# Mutating a minibinder against pyridoxamine 5'-phosphate oxidase

The target is pyridoxamine 5'-phosphate oxidase from Nocardioides.

Target sequence: MTSFWLFATGDPADRVEPMGTPVRVIALPDGRLGFATRWSGELCRRIGDGTTVTLQPPTGPADLVTGTATVARSGRWYDEVRGRLRSTGGPLDRWRLRRTDAVVLVEPAQPSIDRT

Starting binder: DKDKLTYYLNLKAPDLGGYYLLSRFDPKTKEWKLYKVKKSRVDKYKEKYDKKDNAYIVKIPKKYQ

Co-folded model of the target and the binder:
């Protein structure tokens, strides 16, 4: 089981400010990453179609993925992500999954910035 | 340096307008965590590139925590 942190665009701050929401991520055959969440939650309110999001695996920043998010409420990929989350999780994970009704699909992007 | 904390600015991290997304390993929880930090502060404290993490090392004084 792998946990990632999701980061959405936010306002500037004068202090170092922690970010991110823990999520369970499934790698899909088409190269996208997927995770389940609540449609009415704060995370989905920050994500519109085409929103840039970042996923950092628990292994650290070397494998960090930045990409474009879309939200599915039904259909093949919604079912695929939720099915794989159900089959790979324990009882607590399956209970948490029942509380979700949306899937975020992340299309990895090419690096777009120079952080000099 | 015991007065600074070490962060990493990964080259794949997104441009977030007025700030960067940084990573730091939290020794208490033993997890990597994400932070947003305004660009001027990152630029001031950015140091050398770390090939292992594909990221610049950024050492920020603890007073900004």
């Amino acid at each position: 089981m792998t946990s990632f942190w999701l980061f959405a665009t936010g306002d500037p701050a004068d202090r170092v400010e922690p970010m991110g929401t823990p999520v369970r991520v499934i790698a899909l055959p088409d190269g996208r990453l997927g995770f389940a969440t609540r449609w009415s939650g704060e995370l989905c309110r920050r994500i519109g179609d085409g929103t840039t999001v970042t996923l950092q695996p628990p292994t650290g920043p070397a494998d960090l993925v930045t990409g474009t998010a879309t939200v599915a409420r039904s259909g093949r990929w919604y079912d695929e992500v939720r099915g794989r989350l159900r089959s790979t999780g324990g009882p607590l994970d399956r209970w948490r999954l029942r509380r979700t009704d949306a899937v975020v699909l992340v299309e990895p992007a090419q690096p777009s910035i120079d952080r000099t | 340096d015991k007065d600074k904390l070490t962060y990493y600015l990964n080259l794949k991290a997104p441009d977030l307008g007025g700030y960067y997304l940084l990573s730091r390993f939290d020794p208490k929880t033993k997890e990597w965590k994400l932070y947003k930090v305004k660009k001027s502060r990152v630029d001031k404290y950015k140091e050398k590139y770390d090939k292992k993490d594909n990221a610049y090392i950024v050492k920020i004084p603890k007073k900004y925590q």

All structures here are computed, and each gain, loss or tie in binding is a prediction rather than a measurement.

## Round 1: Y to S at position 19

The starting binder is the first baseline. Its Y19, in the second strand, rests on target P12 and hydrogen-bonds to the backbone of target G10.

With serine here, the design outperforms the baseline in silico and replaces it. S19 only grazes P12, but binder K38 now packs there, and binder P14 reaches target T54. Removing the ring may let neighboring residues settle against the target.

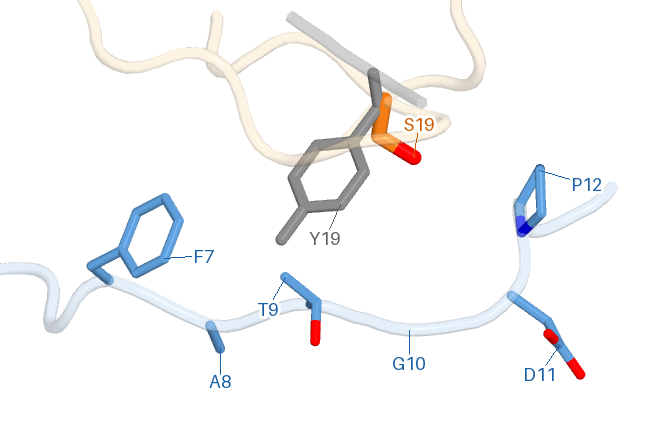
Y to S at position 19 beside target G10, D11 and P12, with the old side chain gray, the new one orange and the target blue. Throughout, dashed lines are the polar contacts of just the one model drawn; a bond that most other predictions lack is treated as absent in the text.

## Round 2: S to I at position 19, D to P at position 53, Q to L at position 65

Binder S19 grazes target P12, and the terminal Q65 brushes target R15 and V16. Binder D53, in a loop, packs on target P61 and shares a backbone hydrogen bond with A62.

The variant ranks far lower and is dropped. The model finds no reliable placement for it. Proline lacks a backbone NH and restricts loop shape, which could disturb the bond to A62, but any of the three mutations may be responsible.

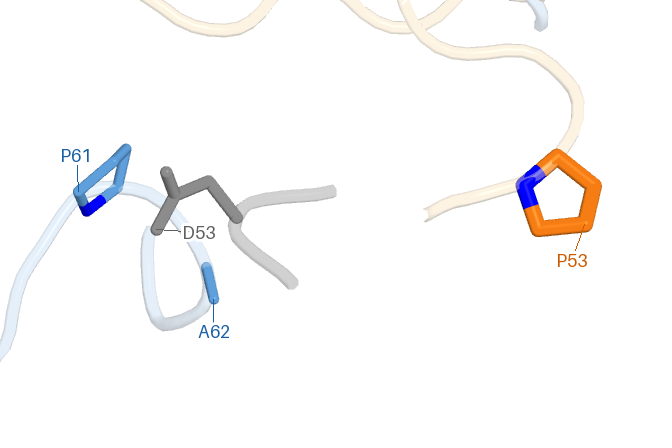
D to P at position 53, overlaid on the baseline pose near target P61 and A62.

## Round 3: D to W at position 53

Binder D53, lying against target P61 and bonded to the A62 backbone, now changes alone.

Tryptophan is predicted to bind more tightly and joins the baseline. W53 keeps the P61 contact without the A62 bond, and binder N10 and S23 gain packing on P61 while Y8 loses it. A broad aromatic face probably suits the nonpolar proline ring better than a carboxylate does.

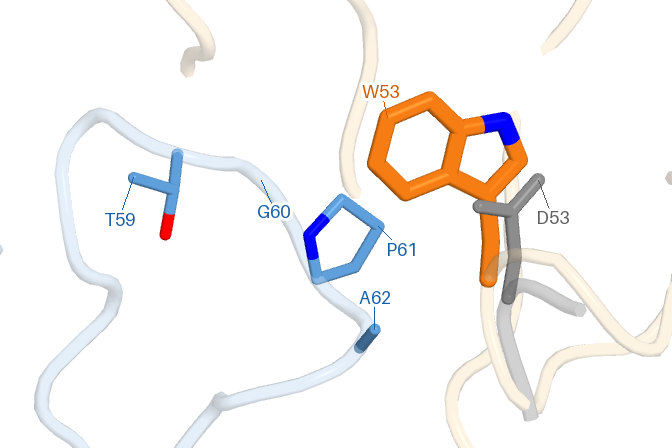
D to W at position 53 beside target T59, G60, P61 and A62.

## Round 4: N to E at position 10

In the binder's first strand, N10 packs on target P61 and L64 and hydrogen-bonds to the P61 backbone.

By the model, the glutamate variant is far less likely to bind, so N10 stays. E10 preserves the packing but loses the hydrogen bond. Asparagine's amide can donate to a backbone carbonyl, whereas a carboxylate cannot, which likely leaves a poorly satisfied charge among nonpolar groups.

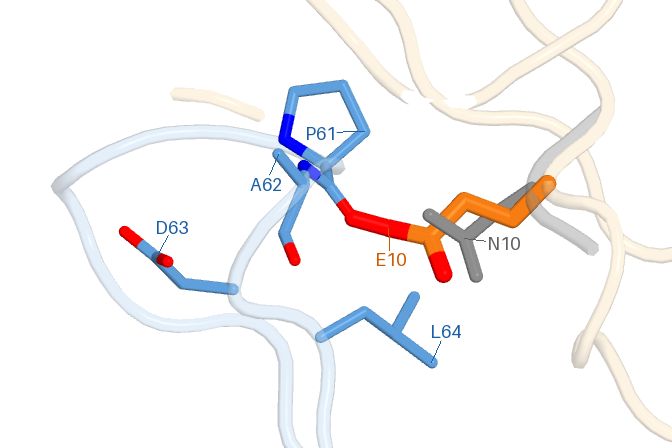
N to E at position 10 near target P61, A62, D63 and L64.

## Round 5: S to D at position 19

Binder S19 sits at the edge of target P12, barely in contact.

Aspartate underperforms badly in silico and is discarded. No dependable pose emerges, so its contacts are unknown. Repulsion from the nearby target D11 is a plausible cause.

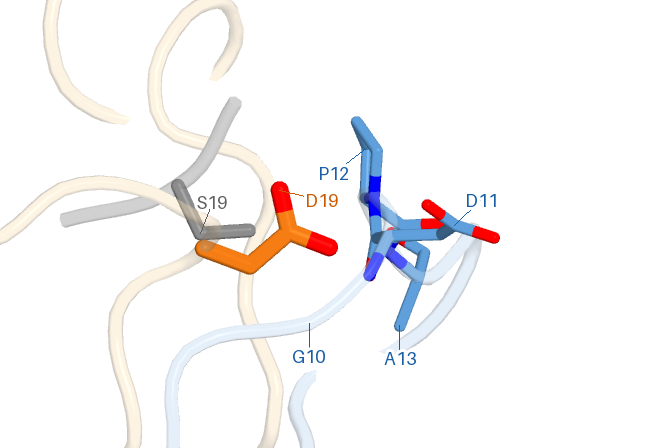
S to D at position 19, overlaid on the baseline pose near target G10, D11, P12 and A13.

## Round 6: Q to N at position 65

The binder's last residue, Q65, hydrogen-bonds through its backbone to target R15 in the current baseline.

The ranking is essentially unchanged, and Q65 is retained. N65 makes the same bond. Because that contact uses the main chain, shortening the side chain probably matters little.

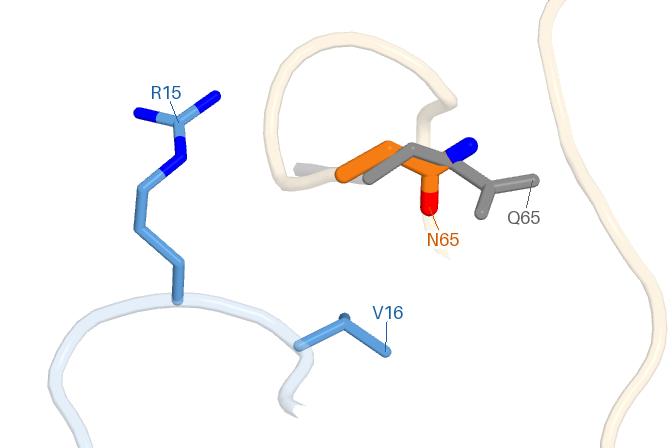
Q to N at position 65 beside target R15 and V16.

## Round 7: S to W at position 23

Binder S23, in the second strand, hydrogen-bonds to target Q56 and packs on target P61.

The tryptophan variant is predicted to bind much more weakly and is set aside. Its position on the target is uncertain. Serine seems to fill a tight polar niche, where a large ring would both crowd its neighbors and remove the hydroxyl that pairs with Q56.

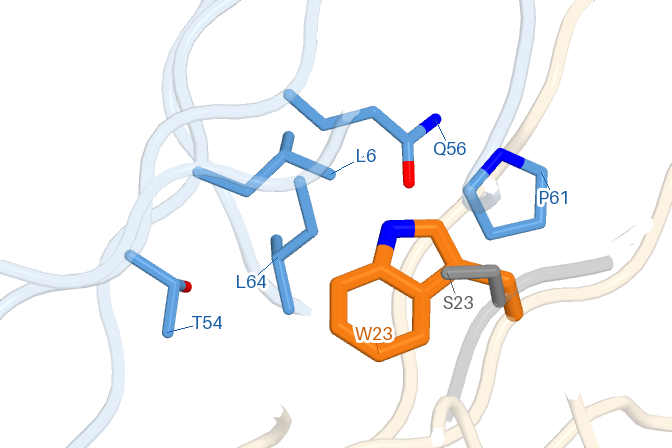
S to W at position 23 among target L6, T54, Q56, P61 and L64.

## Round 8: P to I at position 14

P14 lies in the loop between the binder's first two strands and packs on target F7 and T54.

Isoleucine ranks far below the baseline, which keeps its proline. The variant has no trustworthy docked structure. Both residues are nonpolar, so the loss may reflect proline's compact shape or its stiffening of the loop.

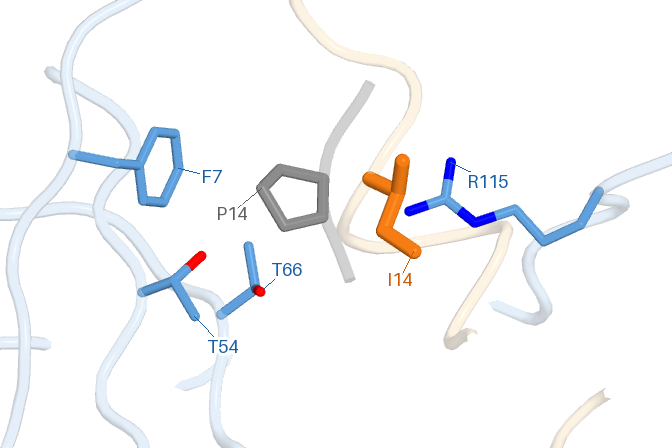
P to I at position 14, overlaid on the baseline pose near target F7, T54, T66 and R115.

## Round 9: L to N at position 11

Binder L11, in the same loop, makes only glancing contact with target R115.

The model rates this variant less likely to bind, and it is not kept. N11 has no steady target contact, and other contacts rearrange: binder N10 loses its packing on target P61, and binder L16 moves from target F7 to G10. Leucine may help position the loop, a role its sparse direct contact would not reveal.

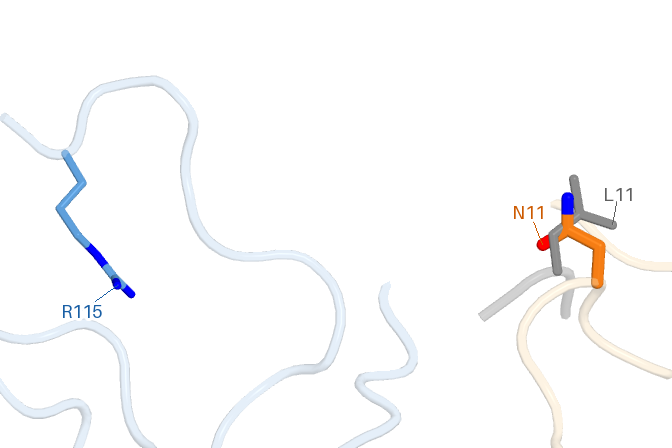
L to N at position 11 near target R115.

## Round 10: K to Y at position 33, K to F at position 36, V to I at position 37

All three sit in the binder's third strand. K33 brushes target Q56, and V37 packs on target V16. K36 lies against target E17 and M19, forming a salt bridge and a backbone hydrogen bond with E17.

Together the mutations outperform the baseline in silico, and all are carried forward. Y33 packs on target P18, while I37 just reaches target D14. F36 covers target G10, P12 and M19, and its backbone now pairs with target R15. Binder L16 and G17 also engage target D11.

Aromatic packing on this proline-containing target loop appears to outweigh the lost salt bridge and V16 contacts, although the gain cannot be assigned to one mutation.

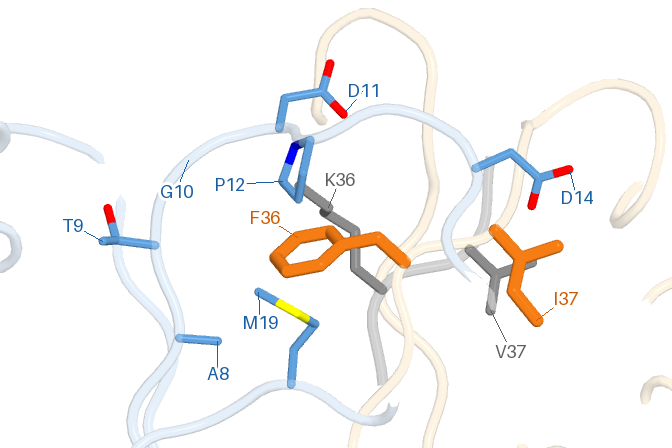
K to F at position 36 and V to I at position 37 near target G10, D11, P12, D14 and M19.

## Round 11: W to V at position 32

Binder W32, in the third strand, lies across target G60 and P61.

Predicted binding is far weaker with valine, so W32 remains. The model cannot place the variant with confidence. Glycine leaves the target backbone exposed to a flat ring, and valine is probably too short to cover that surface.

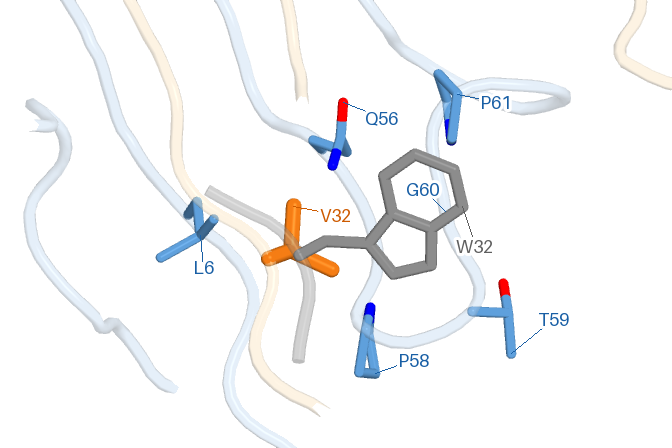
W to V at position 32, overlaid on the baseline pose near target Q56, G60 and P61.

## Round 12: P to K at position 14, L to K at position 16, W to Y at position 53

These binder loop residues now pack on separate sites: P14 on target T66, L16 on target D11, and W53 on target G60 and P61.

The combination ranks much lower and is abandoned. No convincing pose is found. Losing P14 may be enough, given round 8, so the result says little about lysine at position 16 or tyrosine at position 53.

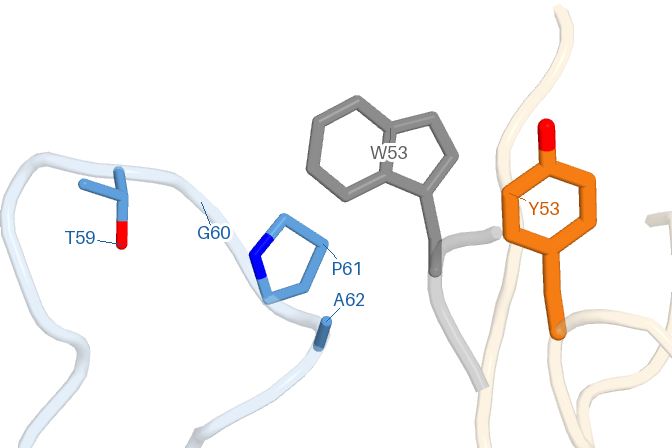
W to Y at position 53, overlaid on the baseline pose near target G60, P61 and A62.

## Round 13: S to R at position 19

In the present baseline, binder S19 hydrogen-bonds to target D11 through both side chain and backbone, and also to the backbone of target P12.

Arginine performs about equally in silico, and serine stays. R19 bonds to the backbones of target P12 and A13 and packs along P12 to D14, while the D11 contacts of binder positions 16, 17 and 19 disappear. The exchange seems to balance out. Small size is therefore not essential here, and this acidic loop appears to accept a positive charge more readily than a negative one.

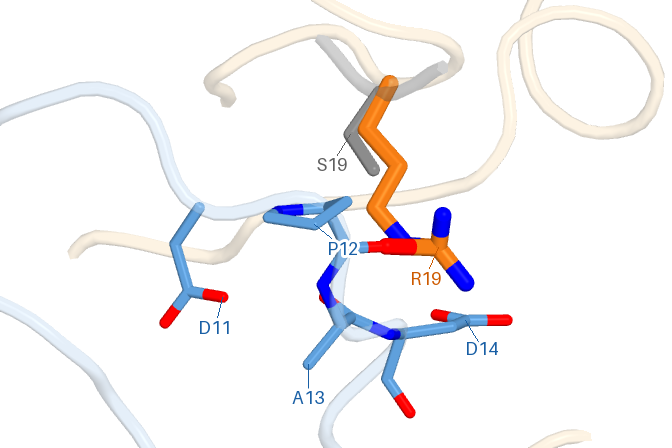
S to R at position 19 beside target D11, P12, A13 and D14.

## Round 14: Y to W at position 56

Binder Y56, in the fifth strand, only skims target R115 and T116.

The variant is far less likely to bind, by the model, and is left behind. W56 makes no lasting target contact, the binder shifts, and its G17 and S19 lose backbone bonds to target D11. The small direct contact does not explain so large a loss; the bigger ring may disturb the binder's own packing.

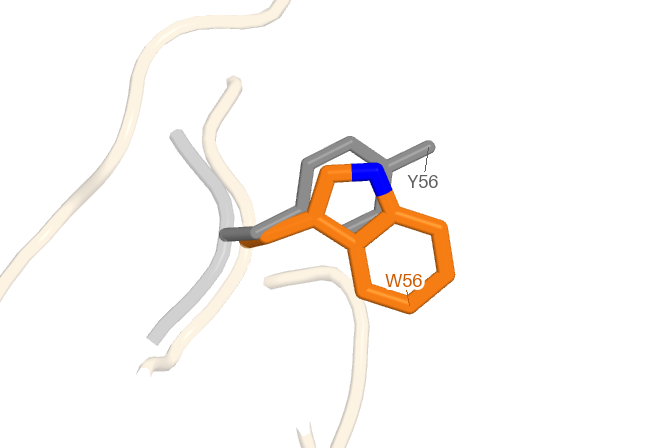
Y to W at position 56, with the old binder overlaid on the new pose and no target residue close enough to draw.

## Round 15: A to V at position 13, S to R at position 23, Q to Y at position 65

Binder A13 lightly touches target L64, T66 and R115, and binder Q65 brushes target V16. Binder S23 bonds to target Q56 and packs on P61.

This set underperforms by a wide margin in silico, leaving the baseline intact. Its binding mode is unresolved. Crowding at position 23 would agree with round 7, but the other two mutations may contribute.

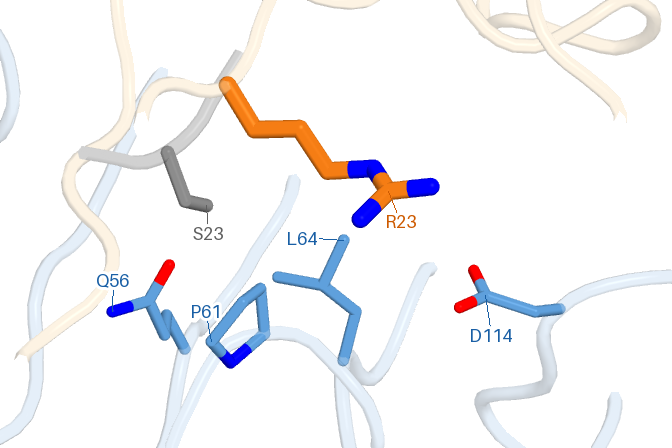
S to R at position 23 near target Q56, P61, L64 and D114.

## Round 16: N to D at position 10

Binder N10 still bonds to the target P61 backbone and packs on P61 and L64.

Aspartate is predicted to bind far more weakly and is not adopted. No reliable complex results. Since aspartate nearly matches asparagine in shape, glutamate's extra length is unlikely to be the whole explanation for round 4. Both acids replace a hydrogen-bond donor with a negative charge.

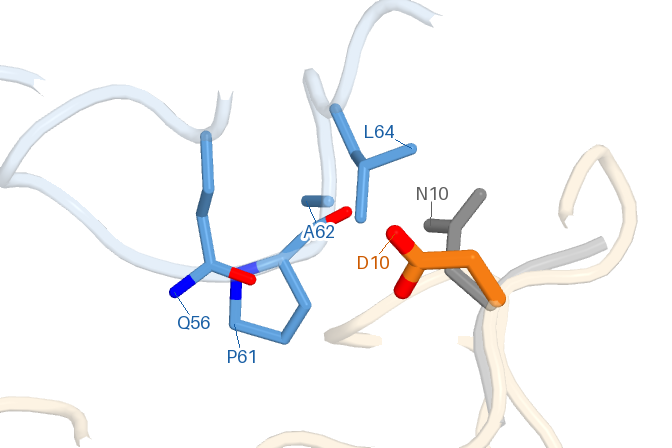
N to D at position 10, overlaid on the baseline pose near target Q56, P61, A62 and L64.

## Round 17: F to E at position 36

Binder F36 packs on target G10, P12 and M19, with a backbone bond to target R15.

Glutamate ranks lower, so F36 is kept. E36 packs only on P12, and binder residues 16 to 18 release target D11. Renewed packing on target V16 and a salt bridge from binder K38 to target D14 do not compensate. The patch likely prefers a nonpolar ring to another acid near D11.

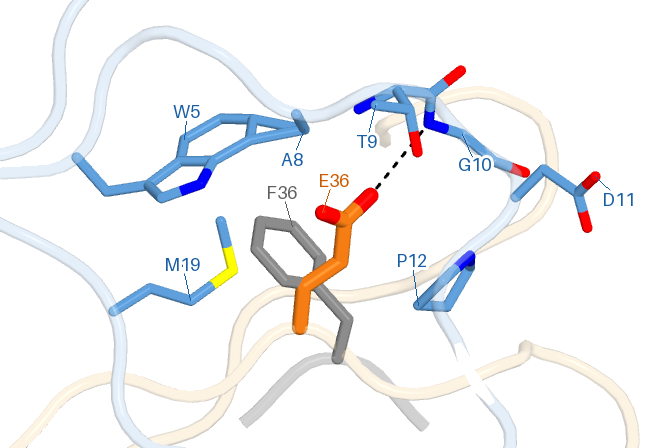
F to E at position 36 among target G10, D11, P12 and M19.

## Round 18: P to R at position 14, F to Y at position 36, N to T at position 54

Binder P14 rests on target T66, and F36 covers target G10, P12 and M19. Binder N54, in the fifth strand, grazes target A62.

The model puts this variant far behind the baseline, and it goes no further. R14 scarcely touches T66, and T54 of the binder brushes target P61 and A62. Y36 still packs on P12 and M19 and bonds to the G10 backbone, but binder residues 17 to 19 lose their backbone bonds to target D11. Replacing P14 is again a suspect, though the added hydroxyl cannot be cleared.

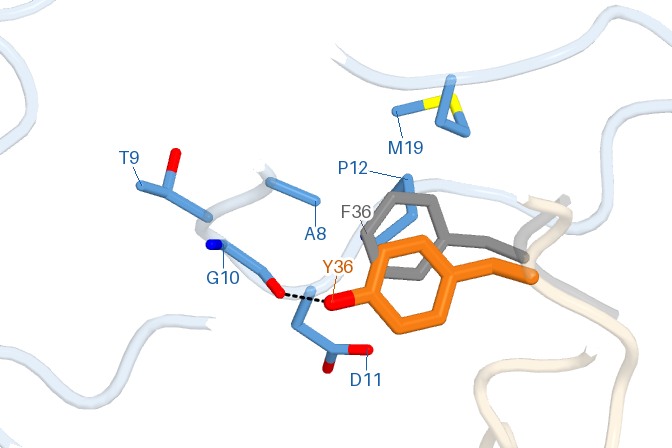
F to Y at position 36 beside target G10, D11, P12 and M19.

## Round 19: Y to W at position 33, K to V at position 38, K to S at position 52

Binder Y33 packs on target P18, and K52 barely reaches target A62. Binder K38 packs on target D14 and bonds to it through the backbone.

Much weaker binding is predicted, and none of the mutations is kept. Each new residue preserves its predecessor's contacts, so these do not explain the drop. Binder residues 16 to 18 do lose hold of target D11, and removing two lysines may lessen attraction to the acidic loop.

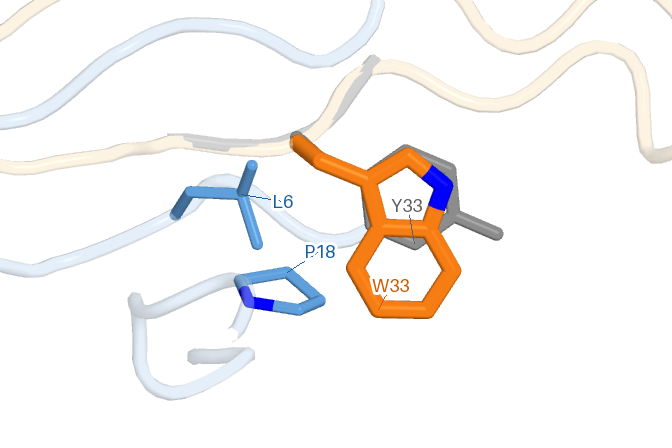
Y to W at position 33 near target L6 and P18.

## The resulting design

The best design is the baseline established in round 10. It carries S19, Y33, F36, I37 and W53, ranks far above the starting binder, and has a confidently predicted interface.

Final binder: DKDKLTYYLNLKAPDLGGSYLLSRFDPKTKEWYLYFIKKSRVDKYKEKYDKKWNAYIVKIPKKYQ

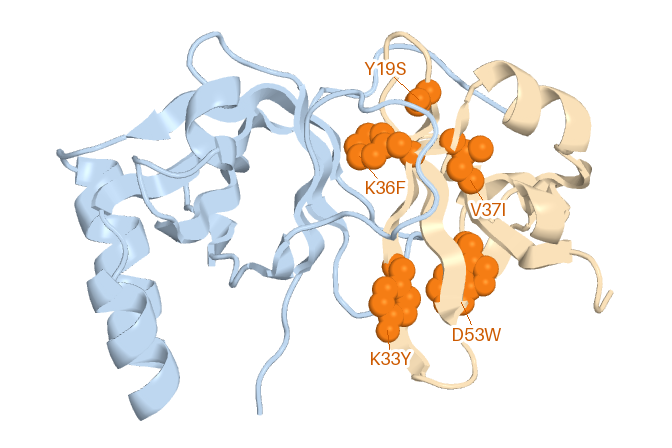
The final complex, with the target pale blue, the binder pale orange and side chains that differ from the start as orange spheres.

## What this target wants from a binder

Around target G60 and P61, the predictions favor broad aromatic cover from binder W32 and W53. Beside them, they favor a neutral amide at binder position 10 for the P61 carbonyl and a small hydroxyl at position 23 for target Q56.

Along the target loop from G10 to M19, they favor phenylalanine at binder position 36, with Y33 on target P18 supported only as part of a combined change. Binder position 19 suits a hydrogen-bond donor, either serine or arginine. Binder residues 16 to 19 hold target D11, and K38 and R41 meet target D14.

The predictions disfavor acids at binder positions 10, 19 and 36, bulk at position 23, and shrinking W32 to valine. They also favor keeping binder L11, P14 and Y56, which may shape the binder as much as they touch the target.